User: How can a small protein engage a surface that combines an acidic strand, a histidine-bearing helix and an arginine-rich loop? The target is a bacterial N-acetyltransferase domain-containing protein, and the design is a 64-residue minibinder.

Target sequence: MTEERLLRRDEIPLVWEIDRSEVIGHLYSVEAGQLVLRPEFYDMRGWPEGEAEHYTPILLDCFDRGGWFLGLFDQGRLIGAVVLDPRRLGPERDWLQLKFLHLSHAYRRRGLGAHLFHLAATQARHLGASALYVSATPSQNTVDFYTRLGCRLCMEPDEELYRLEPEDVHLVFNL

Starting binder: MRKIYEYEKPLKPEDATEETLERLKGEGIEEFKKEHPEVKIFEAEIYIGDPEDGKAFVLILVNE

Predicted structure:
């Protein structure tokens, strides 16, 4: 049994306690507008060094602008989180970015990831968005998770988000 | 605040019909009621897992 609730501002740094460990055997790239899967091995054993220092201010700014932060807890421990950024994207300025979606390794493959994604989708519809935008790390498991849920390759990625993460797979989910 | 209870169900990909998913969701609901007879269900959801795992997950949501 887990619990879900909105995060307080002072709880945002807890997201770095999420165990993002993943053994990656394949990466996607985007070639001629198509997803191409290639073997590439990584043993991801935690957050990159300096990630918390670099990204916490970004999350706090998102929160202070009215971002939606939902946490998933097990016995008081934060084991997952999902974040919507309130900044409008897309050609009609009516998309929202799913800015953060992570589950601790032990809690994956149990439907909780899909549940968090659908909570974000419901919230984004409530806010009047027409789509979710995702800048996904290119691991096979991550991209397959989103595409199985119905995300599709964004043919014209957001310029700012693409410049920040050119190796990510940029996806859109129509609401 | 919402609590989530999870019930794993076997599901072959070829059997993932609307009728099968509704039956499995009902089984998860009955399993929850047996384990928590005095708890009121807010909502029940079902999610199909990864195809290679052959599973579905019934999520029982409870307001607290």
């Amino acid at each position: 049994m887990t619990e879900e609730r909105l995060l307080r501002r002072d709880e945002i740094p807890l997201v770095w306690e999420i165990d993002r460990s993943e053994v990656i055997g394949h990466l996607y790239s985007v070639e001629a507008g198509q997803l191409v899967l290639r073997p590439e091995f990584y043993d991801m054993r935690g957050w990159p060094e300096g990630e918390a220092e670099h990204y916490t201010p970004i999350l706090l700014d998102c929160f202070d602008r009215g971002g939606w932060f939902l946490g998933l807890f097990d016995q008081g421990r934060l084991i997952g989180a999902v974040v919507l950024d309130p900044r409008r994207l897309g050609p009609e300025r009516d998309w929202l970015q799913l800015k953060f979606l992570h589950l601790s390794h032990a809690y994956r493959r149990r439907g909780l990831g899909a549940h968090l994604f659908h909570l974000a989708a419901t919230q984004a519809r409530h806010l009047g968005a027409s789509a979710l935008y995702v800048s996904a790390t290119p691991s096979q498991n991550t991209v397959d998770f989103y595409t199985r849920l119905g995300c599709r390759l964004c043919m014209e990625p957001d310029e700012e988000l693409y410049r920040l993460e050119p190796e990510d797979v940029h996806l859109v989910f129509n609401l | 605040m919402r609590k989530i209870y999870e019930y794993e169900k076997p599901l072959k990909p070829e059997d993932a019909t609307e009728e099968t998913l509704e039956r499995l969701k009902g089984e998860g609901i009955e399993e929850f009621k047996k384990e928590h007879p005095e708890v009121k269900i807010f909502e029940a959801e079902i999610y199909i897992g990864d195809p290679e795992d052959g599973k579905a997950f019934v999520l029982i949501l409870v307001n607290e």

Model: It has to reconcile backbone hydrogen bonding, nonpolar packing and charges of both signs. All structures and outcomes here come from computational prediction, with none measured experimentally. Each candidate is built from and compared with the reference, meaning the best design so far.

User: What does I4R do in the binder's first strand?

Model: I4R is predicted to impair binding severely. Binder I4 makes a backbone hydrogen bond with target T2 and rests against target E4. With arginine, no reliable binding pose emerges, so a long, charged side chain may fit poorly where these strands pair. The starting design remains the reference.

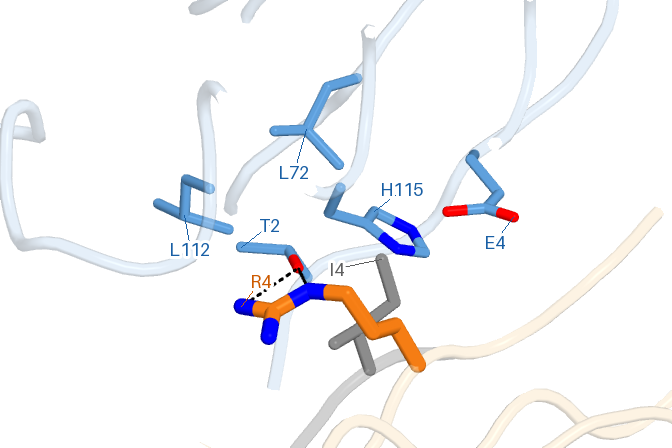
I4R near target T2, E4, L72, L112 and H115, with the old side chain gray, the new one orange and target residues blue. These views use one predicted model apiece and draw its polar contacts as dashes; some don't hold up in repeat predictions, and the text doesn't count them.

User: And I4Y at the same position?

Model: This candidate is predicted to bind much more weakly and is set aside. It cannot be placed on the target with confidence. Tyrosine is uncharged, which suggests that size or shape matters beside target T2 and E4.

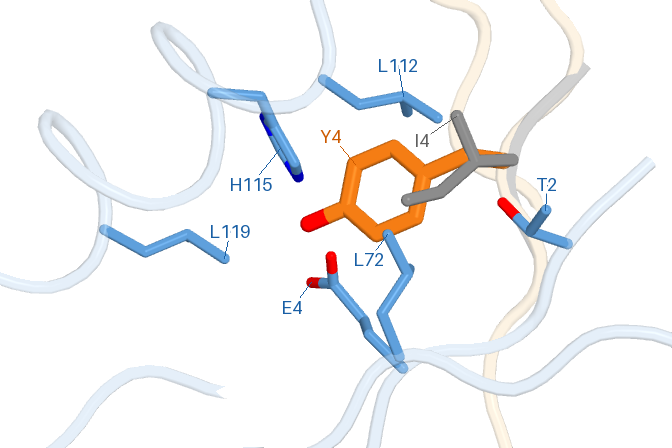
I4Y, overlaid on the reference pose, with target T2, E4, L72, L112, H115 and L119.

User: What about F57L in the third strand?

Model: F57L is expected to reduce affinity, so F57 stays. The binder's ring lies against target R109, R110 and G111, whereas leucine reaches only R110. A broad, flat side chain probably covers this loop better.

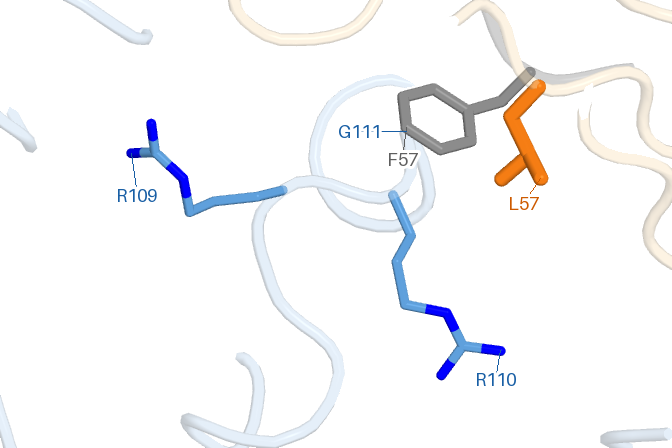
F57L beside target R109, R110 and G111.

User: How does I4K fare?

Model: It is expected to reduce affinity sharply, and I4 is retained. Isoleucine's defined position against target T2 and E4 gives way to an uncertain complex. Lysine could in principle attract the target's glutamates, but compact, nonpolar packing seems more valuable here.

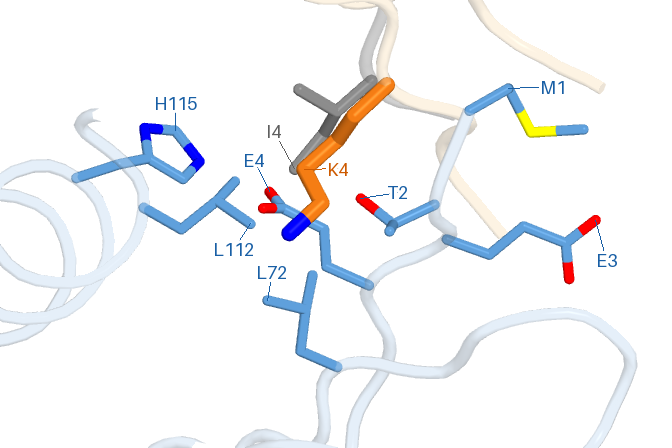
I4K, overlaid on the reference pose, with target residues including T2, E3, E4 and L112.

User: What happens with Y47L in the second strand?

Model: Y47L is predicted to impair binding and is dropped. Tyrosine spans A114, H115 and H118 on the target helix, while leucine meets G111 and H115. Binder E6 also loses its contact with target L112. The smaller side chain apparently covers too little of the helix.

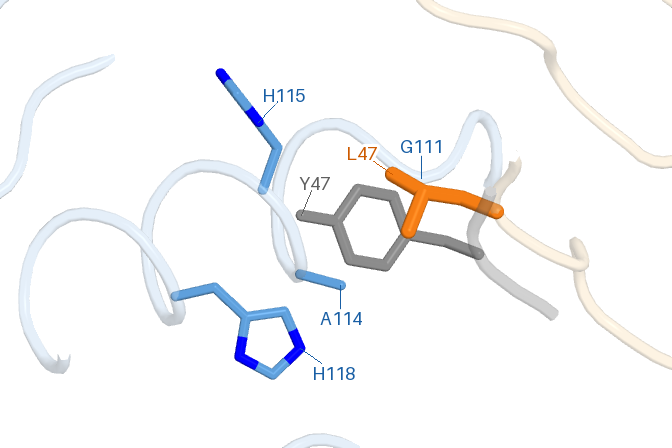
Y47L with target G111, A114, H115 and H118.

User: And L59D in the third strand?

Model: The candidate is predicted to bind far more weakly, leaving the reference unchanged. Binder L59 sits against target H115, and aspartate yields no dependable pose. Likely costs include stripping water from a carboxylate and placing a poor strand former in the sheet.

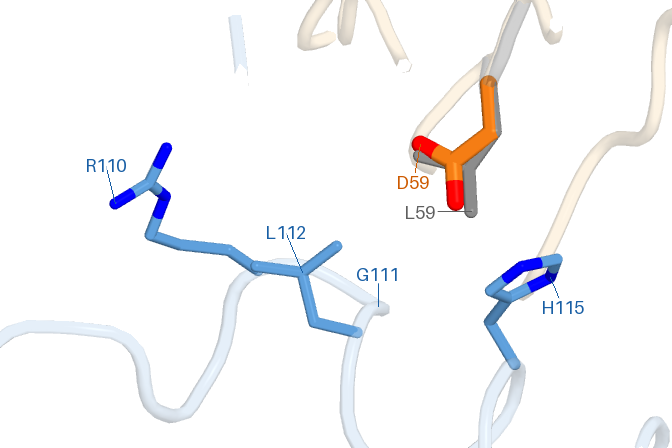
L59D, overlaid on the reference pose, with target R110, G111, L112 and H115.

User: What does D50E do in the loop after the second strand?

Model: D50E is expected to enhance affinity greatly, and this candidate becomes the reference. Aspartate forms salt bridges with target R109 and R148. Glutamate still leans on R109 but bridges only to R148. Its extra methylene may allow better geometry, though the contacts alone do not explain so large a gain.

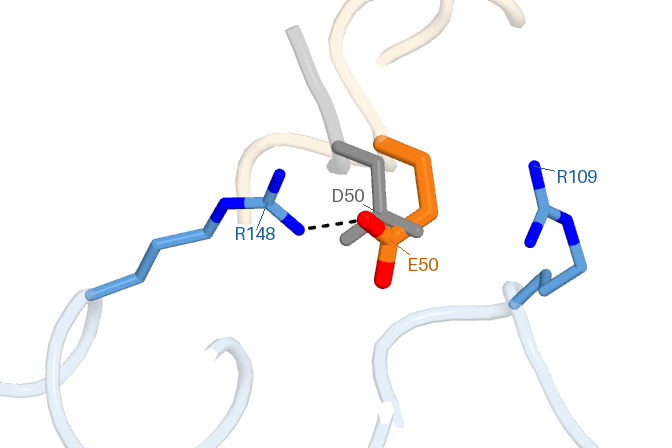
D50E with target R109 and R148.

User: How about I46V in the second strand?

Model: Predicted binding is essentially unchanged, and the substitution is not kept. Neither residue makes a lasting contact with the target, and the binder seems to tolerate the smaller side chain.

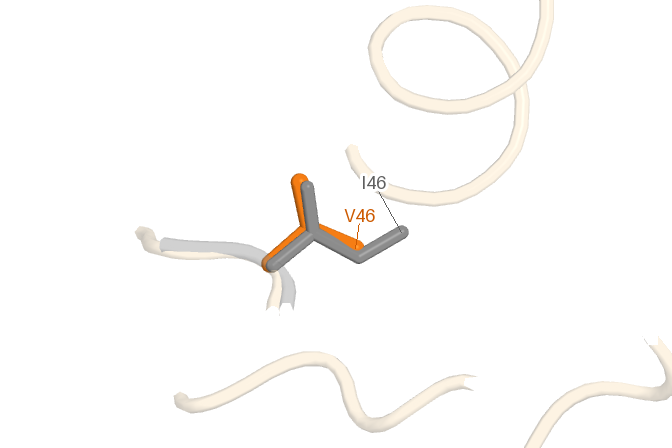
I46V, with no target residue close enough to draw.

User: What follows from F57Y?

Model: F57Y is predicted to impair binding. In the current reference, binder F57 touches target R109 and R110. Tyrosine keeps these, adds G111 and hydrogen bonds to the R109 backbone, but binder P51 loses contact with target R148. The new bond may not repay the cost of dehydrating the hydroxyl or shifting nearby packing. Phenylalanine stays.

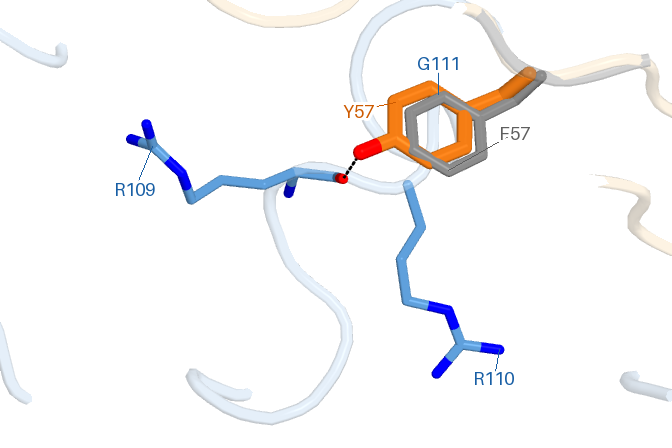
F57Y beside target R109, R110 and G111.

User: And R23K in the binder's helix?

Model: Affinity is expected to stay about the same, so the reference keeps R23. The substitution preserves the positive charge, and neither side chain consistently touches the target.

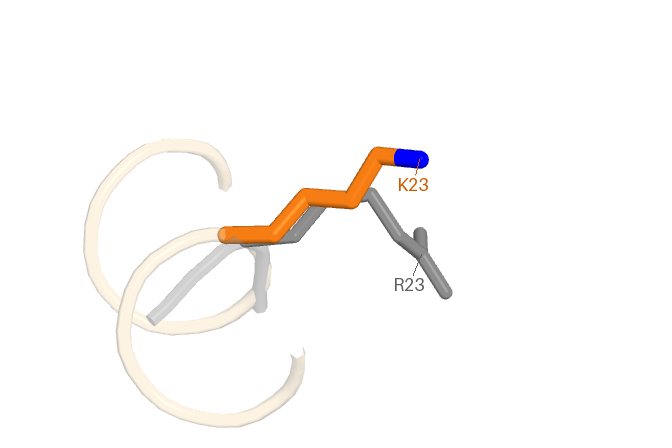
R23K, with no target residue near enough to show.

User: What does the combination E18D+I41D+I48L do?

Model: It is predicted to improve binding, and all three substitutions join D50E in the reference. They lie in the binder's helix, a loop and the second strand, respectively, without steady target contacts before or after. Elsewhere, binder Y47 replaces binder E45 as a hydrogen bond partner of target H115 and loses a contact with target G111. The effect may be indirect, and no single substitution can be credited.

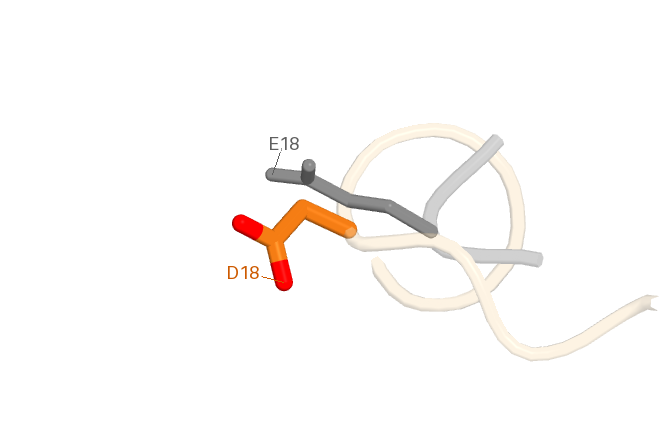
E18D, with no target residue within drawing range.

User: What about R2G+D53N+F57Y?

Model: Together they are expected to reduce affinity greatly, and none is adopted. In the first strand, G2 keeps the backbone hydrogen bond to target E4 but lacks arginine's packing and salt bridge. In the loop, N53 gives up the salt bridge to target R109. Y57 touches only target R110, where F57 also reaches R109 and G111.

The binder's packing shifts too: I4 gains target L112, and Y47 and L59 gain target G111, while M1 leaves target E3, I4 leaves target E4, and Y47 loses its hydrogen bond to target H115. Lost charge pairing plausibly contributes, but the individual effects cannot be separated.

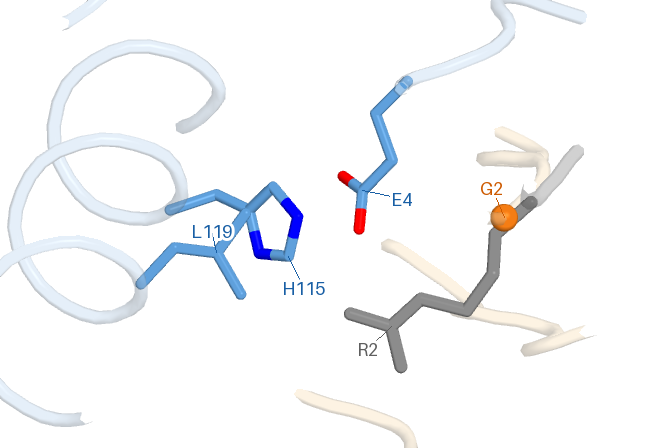
R2G with target E4, H115 and L119.

User: How does I4P turn out?

Model: Much weaker binding is predicted, so I4 remains. Isoleucine nestles against target T2 and E4 and bonds to the T2 backbone, whereas proline gives no trustworthy pose. Proline lacks an amide hydrogen and constrains the backbone, which probably disrupts strand pairing.

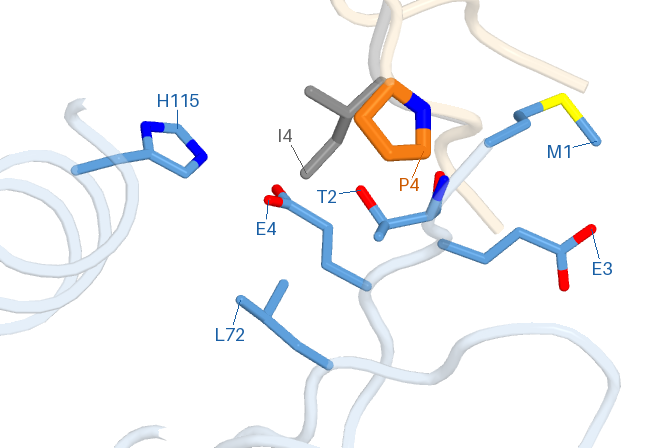
I4P, overlaid on the reference pose, with target M1, T2, E3, E4, L72 and H115.

User: And R2Y?

Model: R2Y is predicted to impair binding severely and is not carried forward. Tyrosine preserves both the backbone hydrogen bond and the packing with target E4, but the salt bridge disappears. This points to the charge of binder R2 as important, consistent with the candidate containing R2G.

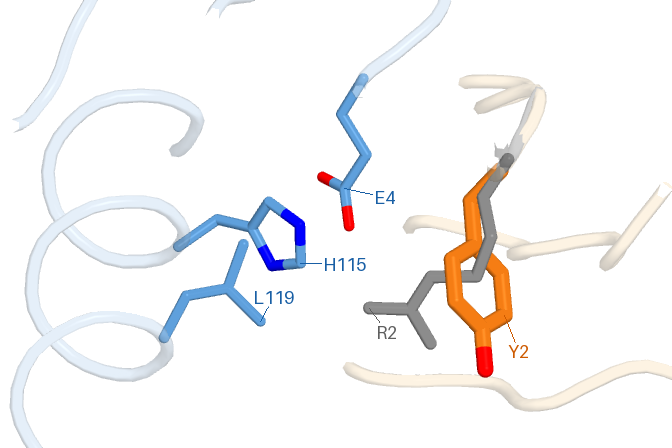
R2Y with target E4, H115 and L119.

User: What is the effect of Y47A?

Model: The candidate is predicted to bind more weakly, so Y47 stays. Alanine touches only target G111, giving up tyrosine's contacts with A114, H115 and H118 and its hydrogen bond to H115. Binder E45 bonds to that histidine again, apparently without making up for the missing ring.

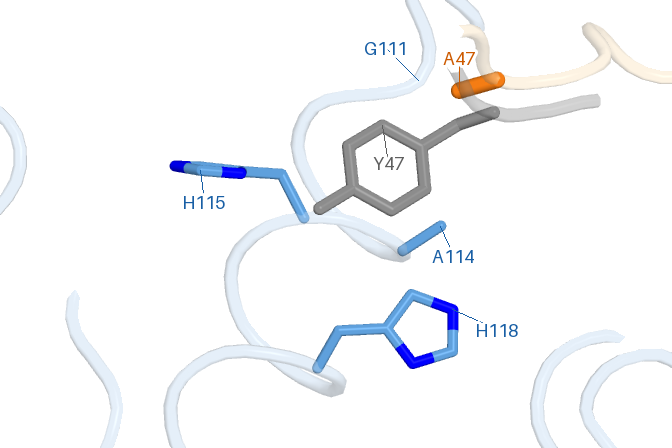
Y47A with target G111, A114, H115 and H118.

User: What about E8T in the first strand?

Model: With E8T the binder is predicted to bind more tightly, making this the new reference. Neither residue steadily contacts the target, but binder I4 now reaches target L112. Threonine favors strands and may help settle this one, though that is an inference.

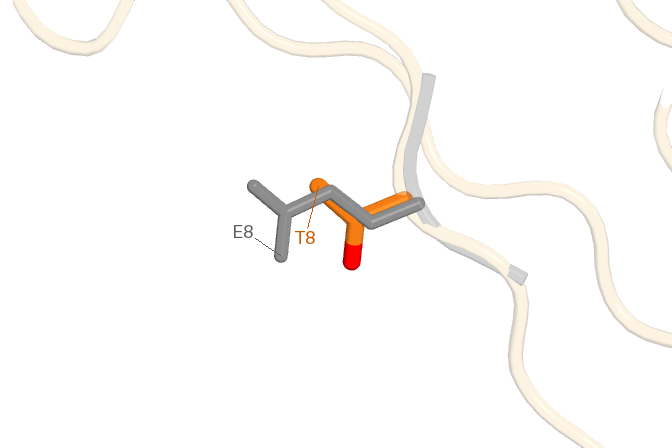
E8T, with no target residue close enough to appear.

User: Which design is best overall?

Model: It is the one carrying E8T+E18D+I41D+I48L+D50E, which is predicted to bind far more tightly than the starting design, with a confidently modelled interface.

Final binder: MRKIYEYTKPLKPEDATDETLERLKGEGIEEFKKEHPEVKDFEAEIYLGEPEDGKAFVLILVNE

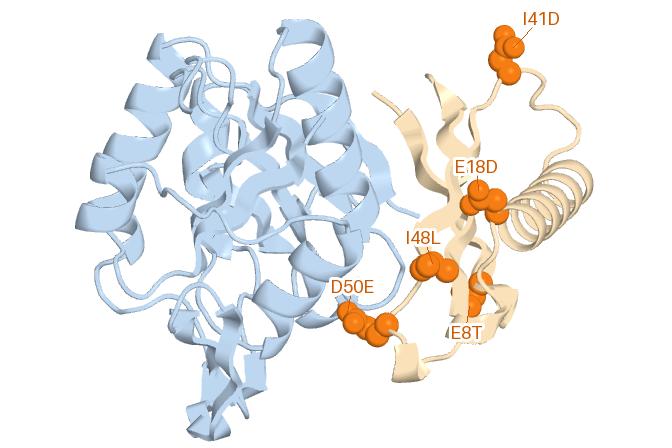
The final complex, with the target pale blue, the binder pale orange and side chains that differ from the start as orange spheres.

User: What does this target want from a binder?

Model: The predictions favor a first strand that pairs with the backbone of target T2 and E4. Along it, binder R2 supplies a positive charge for target E4, I4 a compact, branched hydrophobic side chain, and E6 a salt bridge to target R110. Against the target helix, they favor the binder's aromatic Y47 and nonpolar L59, with L61 also resting on target H115.

At the target's R109 to G111 loop, phenylalanine is preferred at binder position 57. An acidic binder loop meets the nearby arginines, with glutamate favored over aspartate at position 50 to pair with target R148, and E52 and D53 pairing with target R109. Positions outside the interface can also help, probably indirectly.

The predictions argue against long basic side chains, tyrosine or proline at binder position 4, removing the charge at 2, shrinking 47, leucine or tyrosine at 57, and aspartate at 59.